# Designing a minibinder for a FixJ family response regulator

The target is a FixJ family two-component response regulator from Burkholderiaceae, possibly a single domain of it.

Target sequence: MVWFTLVVDDDAAVRTAIAGLLNSLGWDVRLFASGSEVLRSNIISDAACLITDVRMPDVTGVELHDRIVRQGNAVPTIFITAFPTPDLRATLKKDGVVAIFEKPVDANELADCIDQILGKP

Starting binder: SPIRAAQRTLRRLAERYPKAVDEARRAVVQAVPFFGPSRSTIDSIARDLAEMFKGYPEDAVRELIKALLVLFFPELTDEEIEEIVDKGYA

Computed backbone of the complex, before any changes:
């Protein structure tokens, strides 16, 4: 079974904090500053979970998720957003989207969500 | 890798001290802002952990603190980590 998670956010402090949390729970983590980097990487089909910012330059988190699904991958996806409007929540009601968190992310709530979705590695 | 070594340390410590490892992880998580923490913040985290777990063997708590520092602050060198841990017990 694949035991790594993907974290995509253009803010390095956010990436590092989420990585520390996931690593401390026993998950391997792959960090990306952009959706474009993820799409070039060829590792997405092996990921246990995707944690992605919604608003990023070039490829948004929603576009990233949609392309992953279109490629036939069923990677559980958690979105992080500064503005979780009802329209955004409606847009993200789709297969594979397991949670939406508002920034600043409560790290303990994120950890509990990961544990619930994936269990222990 | 340093990250995998730290993960193995936490797993080993959790077999013997599961509550301490979980409490220490949660304490670091609560103390780390989602913006780059200052060195004084990191020093404070280590001091707080050392005080929190005074009832445990010091060598085990030092390993716990070092592992968490490696995982949450990957830019720290080994020398900086040793200094931070030592300060926590000063």
């Amino acid at each position: 079974m694949v035991w790594f998670t993907l974290v995509v956010d253009d803010d390095a402090a956010v990436r590092t904090a989420i990585a520390g949390l996931l690593n401390s729970l026993g998950w391997d983590v792959r960090l990306f500053a952009s959706g474009s980097e993820v799409l070039r990487s060829n590792i997405i089909s092996d990921a246990a979970c995707l944690i992605t910012d919604v608003r990023m330059p070039d490829v948004t988190g929603v576009e990233l998720h949609d392309r992953i699904v279109r490629q036939g991958n069923a990677v559980p996806t958690i979105f992080i957003t500064a503005f979780p409007t009802p329209d955004l929540r409606a847009t993200l009601k789709k297969d594979g989207v397991v949670a939406i968190f508002e920034k600043p992310v409560d790290a303990n709530e994120l950890a509990d969500c990961i544990d619930q979705i994936l269990g222990k590695p | 890798s340093p990250i995998r070594a730290a993960q193995r340390t936490l797993r080993r410590l959790a077999e013997r001290y599961p509550k301490a490892v979980d409490e220490a992880r949660r304490a670091v998580v609560q103390a780390v802002p989602f913006f780059g923490p200052s060195r004084s913040t990191i020093d404070s985290i280590a001091r707080d952990l050392a005080e929190m777990f005074k009832g445990y063997p010091e060598d085990a708590v030092r390993e716990l603190i070092k592992a968490l520092l490696v995982l949450f602050f990957p830019e720290l060198t080994d020398e900086e980590i040793e200094e931070i841990v030592d300060k926590g017990y000063a």

All structures and effects on binding described here are computed predictions, not measurements.

## Design 1: V29A+V70K

Problem: What would you expect if V29A+V70K were applied to the starting binder?

Solution: Expect stronger binding, probably, and this becomes the working design. In binder helix 2, V29 rests against target A107, whereas the smaller A29 only brushes target L21, A107 and N108. Position 70, in helix 4, makes no lasting target contact before or after. Alanine may fit a tight space better, but neither edit is tested alone.

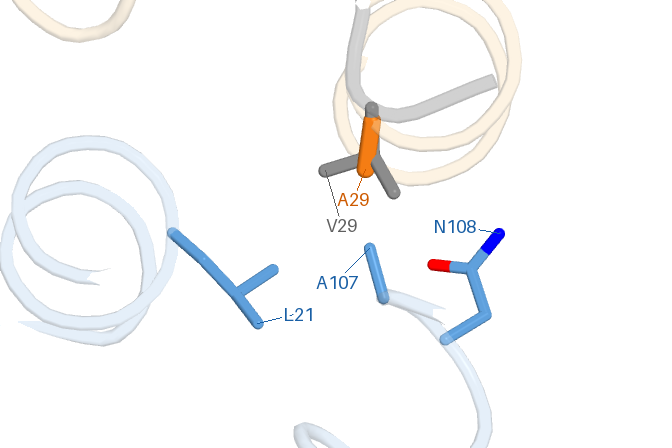
V29A beside target L21, A107 and N108, with the old side chain gray, the new one orange and target residues blue. Each close-up shows one of several predicted models, with close polar atoms joined by dashes; a bond that most other predictions lack is treated as absent in the text.

## Design 2: R25N

Problem: Is there any binding penalty from R25N?

Solution: Yes, a large one is predicted. R25, in binder helix 2, lies against target S24 and L25, and with asparagine the binder has no reliable placement. Arginine's long carbon chain may supply packing that a short amide cannot.

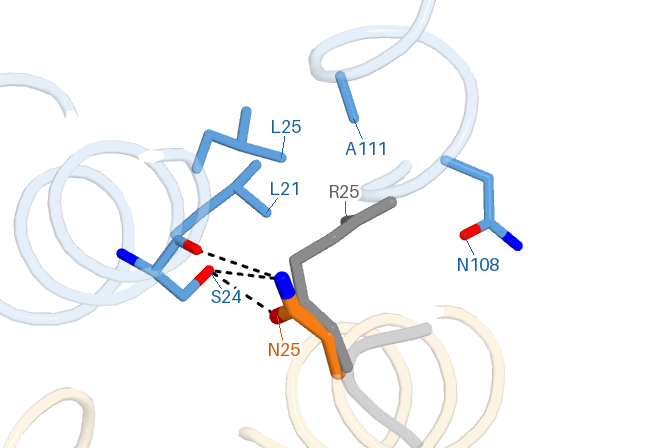
R25N with target L21, S24, L25, N108 and A111.

## Design 3: F35N

Problem: How should F35N compare with the working design?

Solution: Binding is likely much improved, and the edit is kept. Both side chains, at the end of binder helix 2, only graze target A13, while binder Q7 gains contact with target G26. These contacts hardly explain so large a gain. An underused hydrophobic group here may encourage competing arrangements.

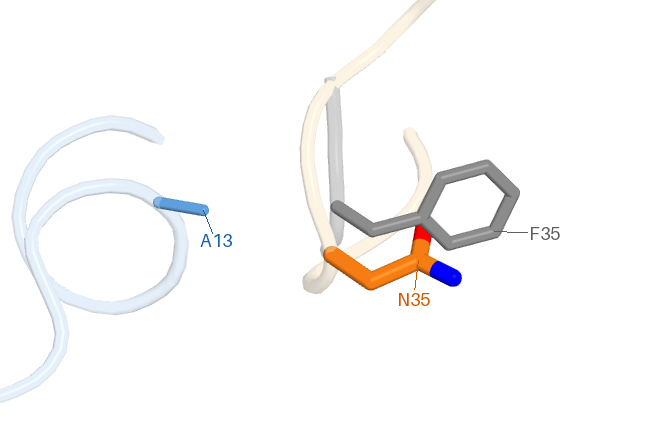
F35N next to target A13.

## Design 4: I3E+R26K

Problem: Does I3E+R26K help or hurt?

Solution: It hurts predicted binding greatly. In binder helix 1, I3 sits against target N23, which E3 scarcely reaches. In helix 2, K26 still touches target N108 but loses R26's backbone hydrogen bond to it and the salt bridge with target D112. New hydrogen bonds from binder Q7 and Q30 do not compensate. Positive charge alone may be insufficient at 26, though I3E could share the blame.

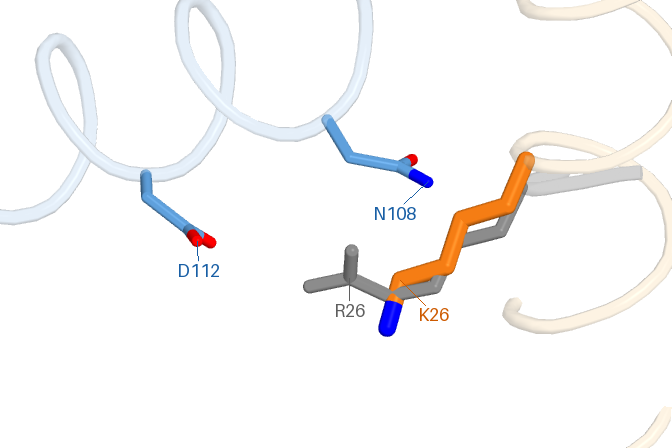
R26K with target N108 and D112.

## Design 5: E23Q

Problem: What would you expect from applying E23Q to the binder?

Solution: Expect roughly unchanged binding, and E23 stays. Neither side chain at this helix 2 position holds a contact with the target, which probably explains why removing the charge matters little.

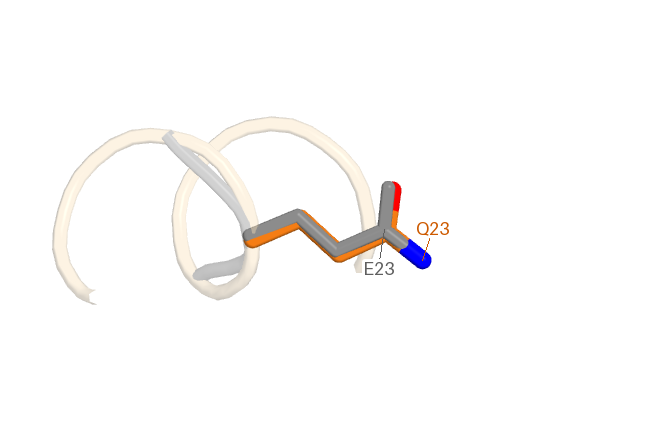
E23Q, with no target residue near enough to draw.

## Design 6: F34T

Problem: Does F34T carry any binding penalty?

Solution: None is predicted, and no bonus either, so F34 stays. From binder helix 2, its ring covers target V14, A17, I18, V105 and A107, whereas threonine merely skims target A13, V14 and A17. The contacts do not explain why giving up this hydrophobic patch costs so little.

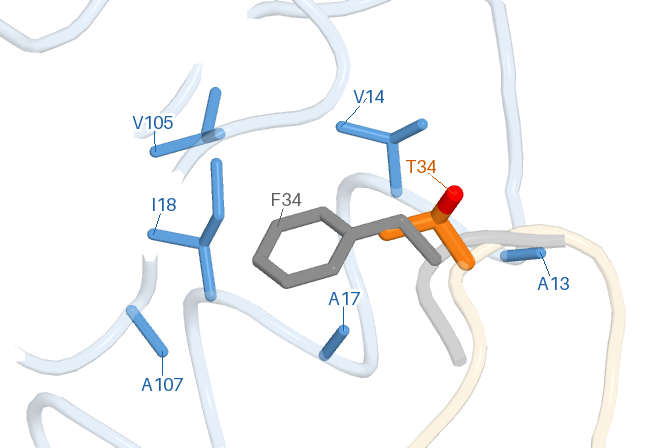
F34T with target A13, V14, A17, I18, V105 and A107.

## Design 7: N35L

Problem: What is the expected outcome of N35L relative to the working design?

Solution: Binding is likely much impaired. Binder N35 only grazes target A13, yet leucine leaves the complex without a dependable arrangement. Both leucine and phenylalanine fare far worse than asparagine, suggesting that this edge position prefers a polar side chain.

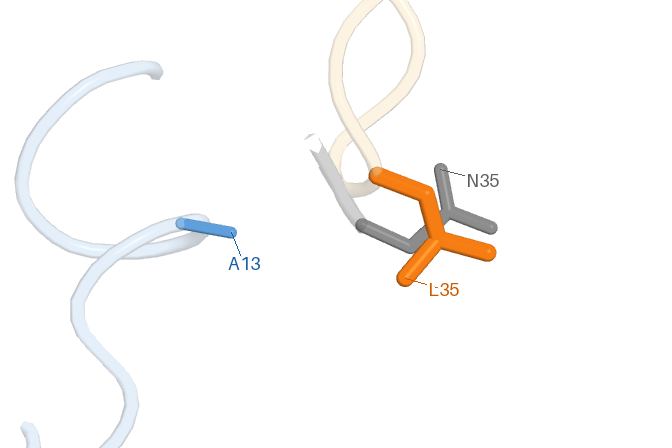
N35L beside target A13.

## Design 8: R25G+L71H

Problem: Does R25G+L71H help or hurt?

Solution: It hurts badly in the prediction. Binder R25 lies against target S24 and L25, and L71, in helix 4, against target N23 and S24. The edited binder cannot be placed with confidence. Glycine removes a side chain and can loosen a helix, while histidine adds a polar ring. Either could be responsible.

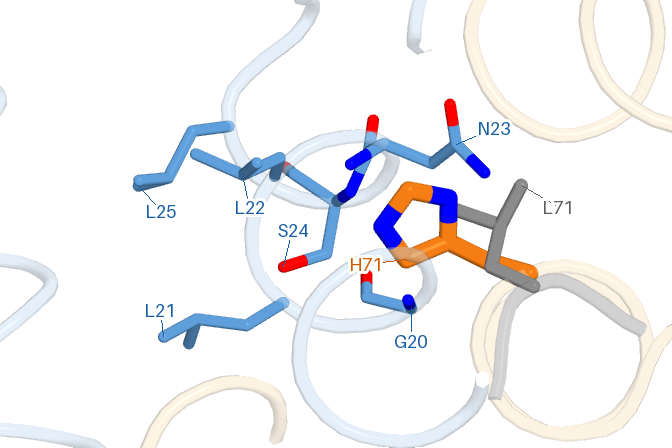
L71H overlaid on the earlier design's pose, with target G20, L21, L22, N23, S24 and L25.

## Design 9: F72T

Problem: What would you expect if the binder carried F72T?

Solution: Expect much weaker binding. F72, in binder helix 4, covers target G20, L21 and S24, and with threonine no convincing pose emerges. Target G20 has no side chain, so it probably leaves a hollow that a ring fills and threonine cannot.

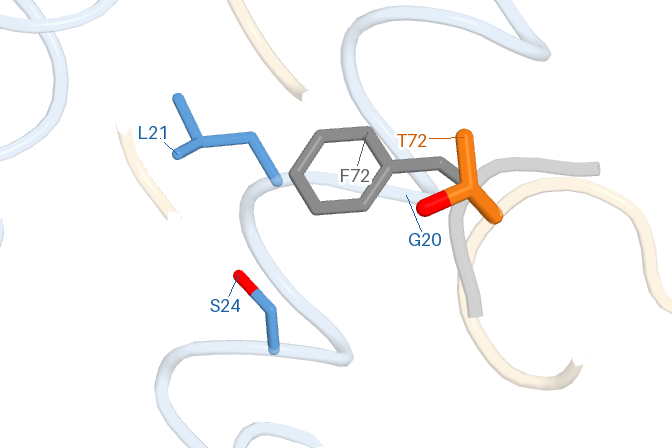
F72T facing target G20, L21 and S24.

## Design 10: L71K

Problem: Is there any binding penalty from L71K?

Solution: Yes, a heavy predicted penalty. Binder L71 rests on target N23 and S24, while lysine makes the binder's placement uncertain. Although these target residues are polar, they seem to suit a compact nonpolar neighbor better than a flexible, charged one.

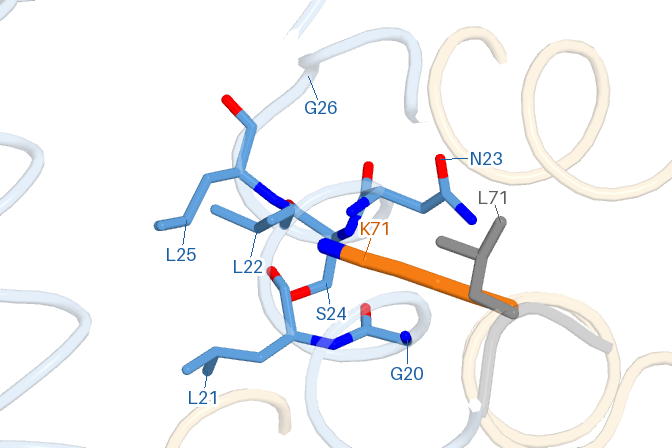
L71K overlaid on the earlier design's pose, with target G20 through G26.

## Design 11: Q7S+R26Y

Problem: How should Q7S+R26Y compare with the working design?

Solution: Binding is likely far weaker. In binder helix 1, Q7 hydrogen-bonds to the backbone of target N23 and W27, but the shorter serine reaches only N23. Binder Y26 lies against target L21, A107, N108 and A111, without arginine's salt bridge to D112. Binder F34 and F72 also lose some packing. The lost polar links may outweigh the ring's new contacts, though the edits cannot be separated.

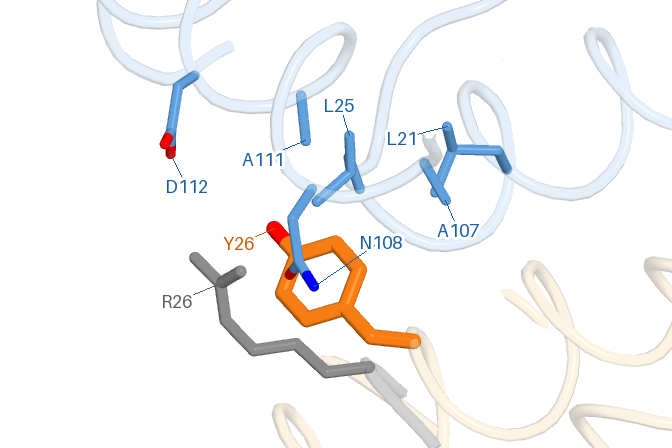
R26Y with target L21, L25, A107, N108, A111 and D112.

## Design 12: R25Y+F34W

Problem: Does R25Y+F34W help or hurt?

Solution: It is predicted to hurt severely. Binder R25 meets target S24 and L25, and binder F34 covers the patch around target A17 and V105. The edited binder has no trustworthy pose to compare. Either bulky ring might crowd the interface, but the cause is unresolved.

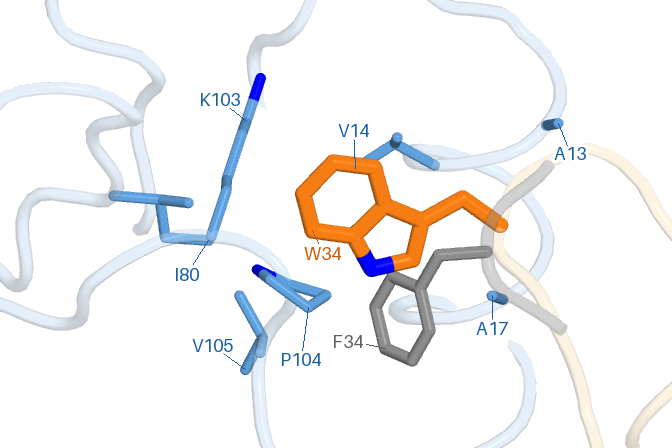
F34W overlaid on the earlier design's pose, with target A13, V14, A17, I80, K103, P104 and V105.

## Design 13: R26L+G36L

Problem: What would you expect from R26L+G36L?

Solution: Expect far weaker binding, most likely. Binder L26 touches target A107 and N108 but cannot form arginine's salt bridge with target D112. In a binder loop, L36 makes fuller contact with target A13 than glycine does. Losing the charge pair, restricting the loop, or both could account for the drop.

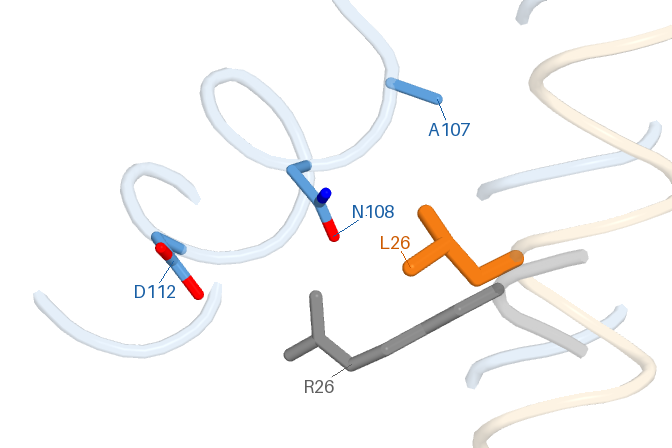
R26L with target A107, N108 and D112.

## Design 14: R25I+F72V

Problem: Does R25I+F72V bring any binding penalty?

Solution: Yes, a large one is expected. Binder R25 and F72 together cover target G20, L21, S24 and L25, and their replacements yield no reliable pose. These shorter, beta-branched side chains may lack reach and suit helices less well. That fits designs 2 and 9, although each edit's share is unknown.

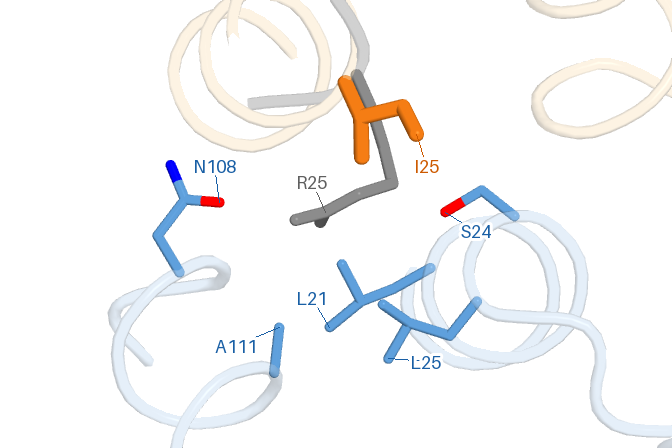
R25I overlaid on the earlier design's pose, with target L21, S24, L25, N108 and A111.

## Design 15: P33F

Problem: What is the expected outcome of P33F relative to the working design?

Solution: Binding is likely improved, and the edit is carried forward. P33, in binder helix 2, has no lasting target contact. Phenylalanine reaches target V14, A17, I18, V105, A107 and L110, largely the patch used by binder F34, which now loses target V14. Binder R25 also regains hydrogen bonds to target S24. Position 33 may offer a ring a better approach to this hydrophobic patch.

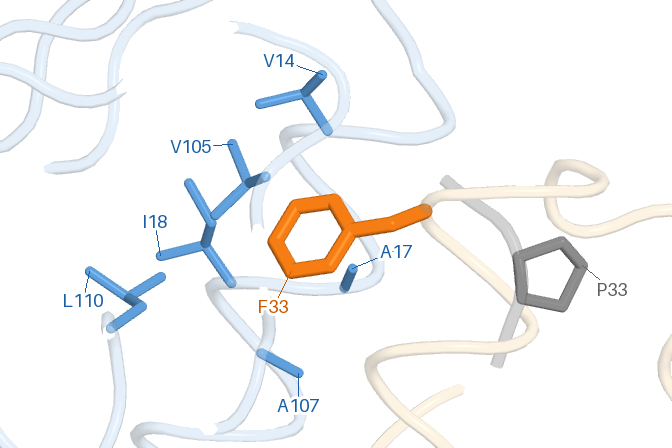
P33F with target V14, A17, I18, V105, A107 and L110.

## Design 16: R26F+F33K

Problem: Does R26F+F33K help or hurt?

Solution: It hurts modelled binding sharply. Binder F26 keeps none of arginine's contacts with target N108, A111 and D112. K33 leaves the hydrophobic patch for target P104, and binder Q30 loses its hydrogen bonds to the backbone of target V105 and A107. Both edits look mismatched, taking charge away from an acidic partner and bringing it to a nonpolar surface.

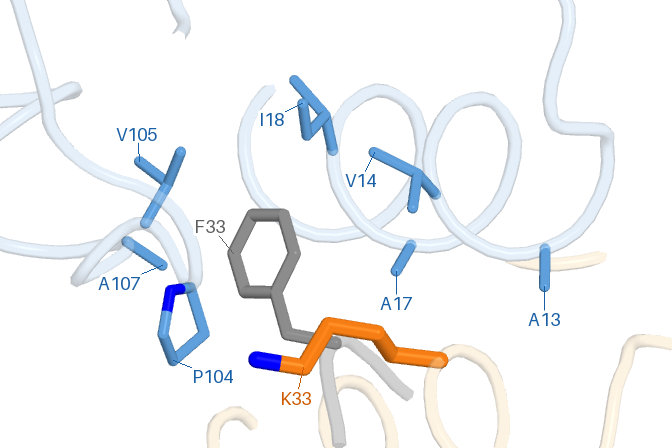
F33K with target A13, V14, A17, I18, P104, V105 and A107.

## Design 17: L71Y

Problem: What would you expect if L71Y were applied?

Solution: Expect much weaker binding, probably. Tyrosine still meets target N23 and S24, but binder R4 loses its salt bridge to target D28, and binder Q7 loses its hold on target G26 and W27. The larger side chain may nudge binder helix 1 away from this target loop.

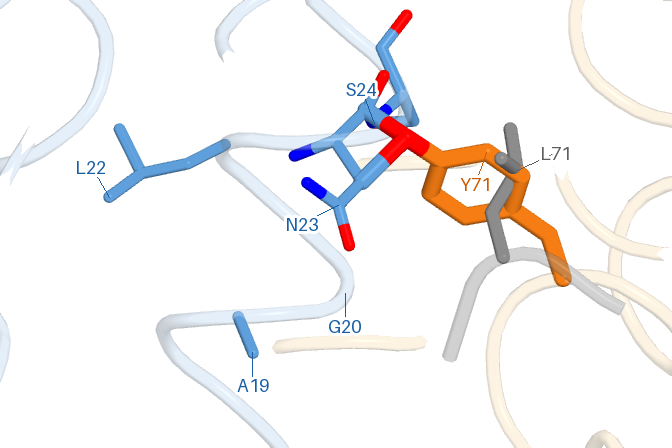
L71Y with target A19, G20, L22, N23 and S24.

## Design 18: V32Y+F34D

Problem: Is there any binding penalty from V32Y+F34D?

Solution: None; it is a predicted bonus, and both edits join the working design. In binder helix 2, Y32 covers target A13, T16 and A17, as valine does. Binder F34 by now rests only on target P104, which aspartate just brushes. Binder I3 and Q7 gain packing against target N23, and binder P74 against target T16. Tyrosine may fill its site better while aspartate replaces a redundant ring, but neither can be credited alone.

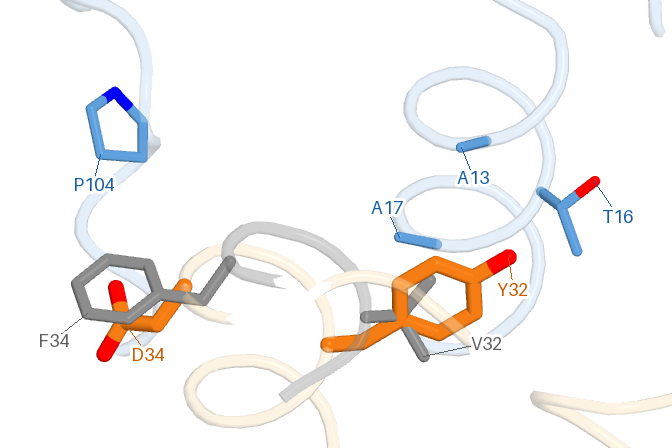
V32Y+F34D with target A13, T16, A17 and P104.

## Design 19: L71Q

Problem: How should L71Q compare with the working design?

Solution: Binding is likely much impaired. Glutamine keeps contact with target N23 and S24, while binder P74 loses target T16 and binder Q7 gains target G26. These small shifts explain little. Since lysine and tyrosine also fare poorly, the site appears to favor both leucine's size and its nonpolar character.

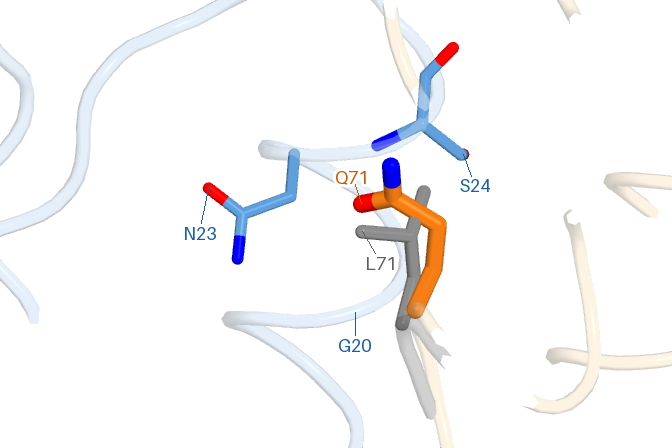
L71Q with target G20, N23 and S24.

## The final design

The best overall is design 18, which carries V29A+V32Y+P33F+F34D+F35N+V70K and is predicted to bind far better than the starting binder, with a confidently modelled interface.

Final sequence: SPIRAAQRTLRRLAERYPKAVDEARRAVAQAYFDNGPSRSTIDSIARDLAEMFKGYPEDAVRELIKALLKLFFPELTDEEIEEIVDKGYA

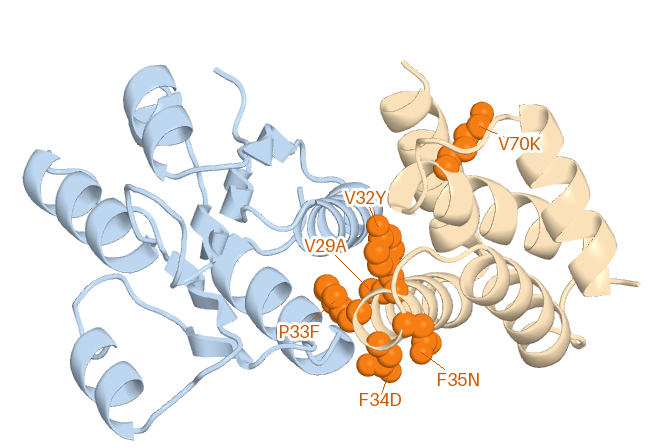
The final complex, with the target pale blue, the binder pale orange and side chains that differ from the start as orange spheres.

## What this target wants from a binder

The predictions favor nonpolar packing along the target helix running through A13 to L25. Binder F33 fills the patch between target A17 and I18 and target V105, A107 and L110. Binder F72 covers target G20 and L21, and L71 meets target N23 and S24. A small A29 and an aromatic Y32 fit alongside, though each arrives with another edit.

Around this core, the predictions favor long polar side chains. Binder R25 lies along target S24 and L25, while R26 hydrogen-bonds to target N108 and pairs with target D112 and D115. Every design replacing R26 fares far worse, although each includes a second edit. Binder Q7 and Q30 hydrogen-bond to the target backbone, and R4 pairs with target D28.

At the edge, the predictions prefer asparagine to hydrophobic residues at binder position 35 and tolerate small polar residues at 34. They argue against shortening binder R25 or F72, giving up arginine at 26, or putting a polar, charged or bulkier side chain in place of L71.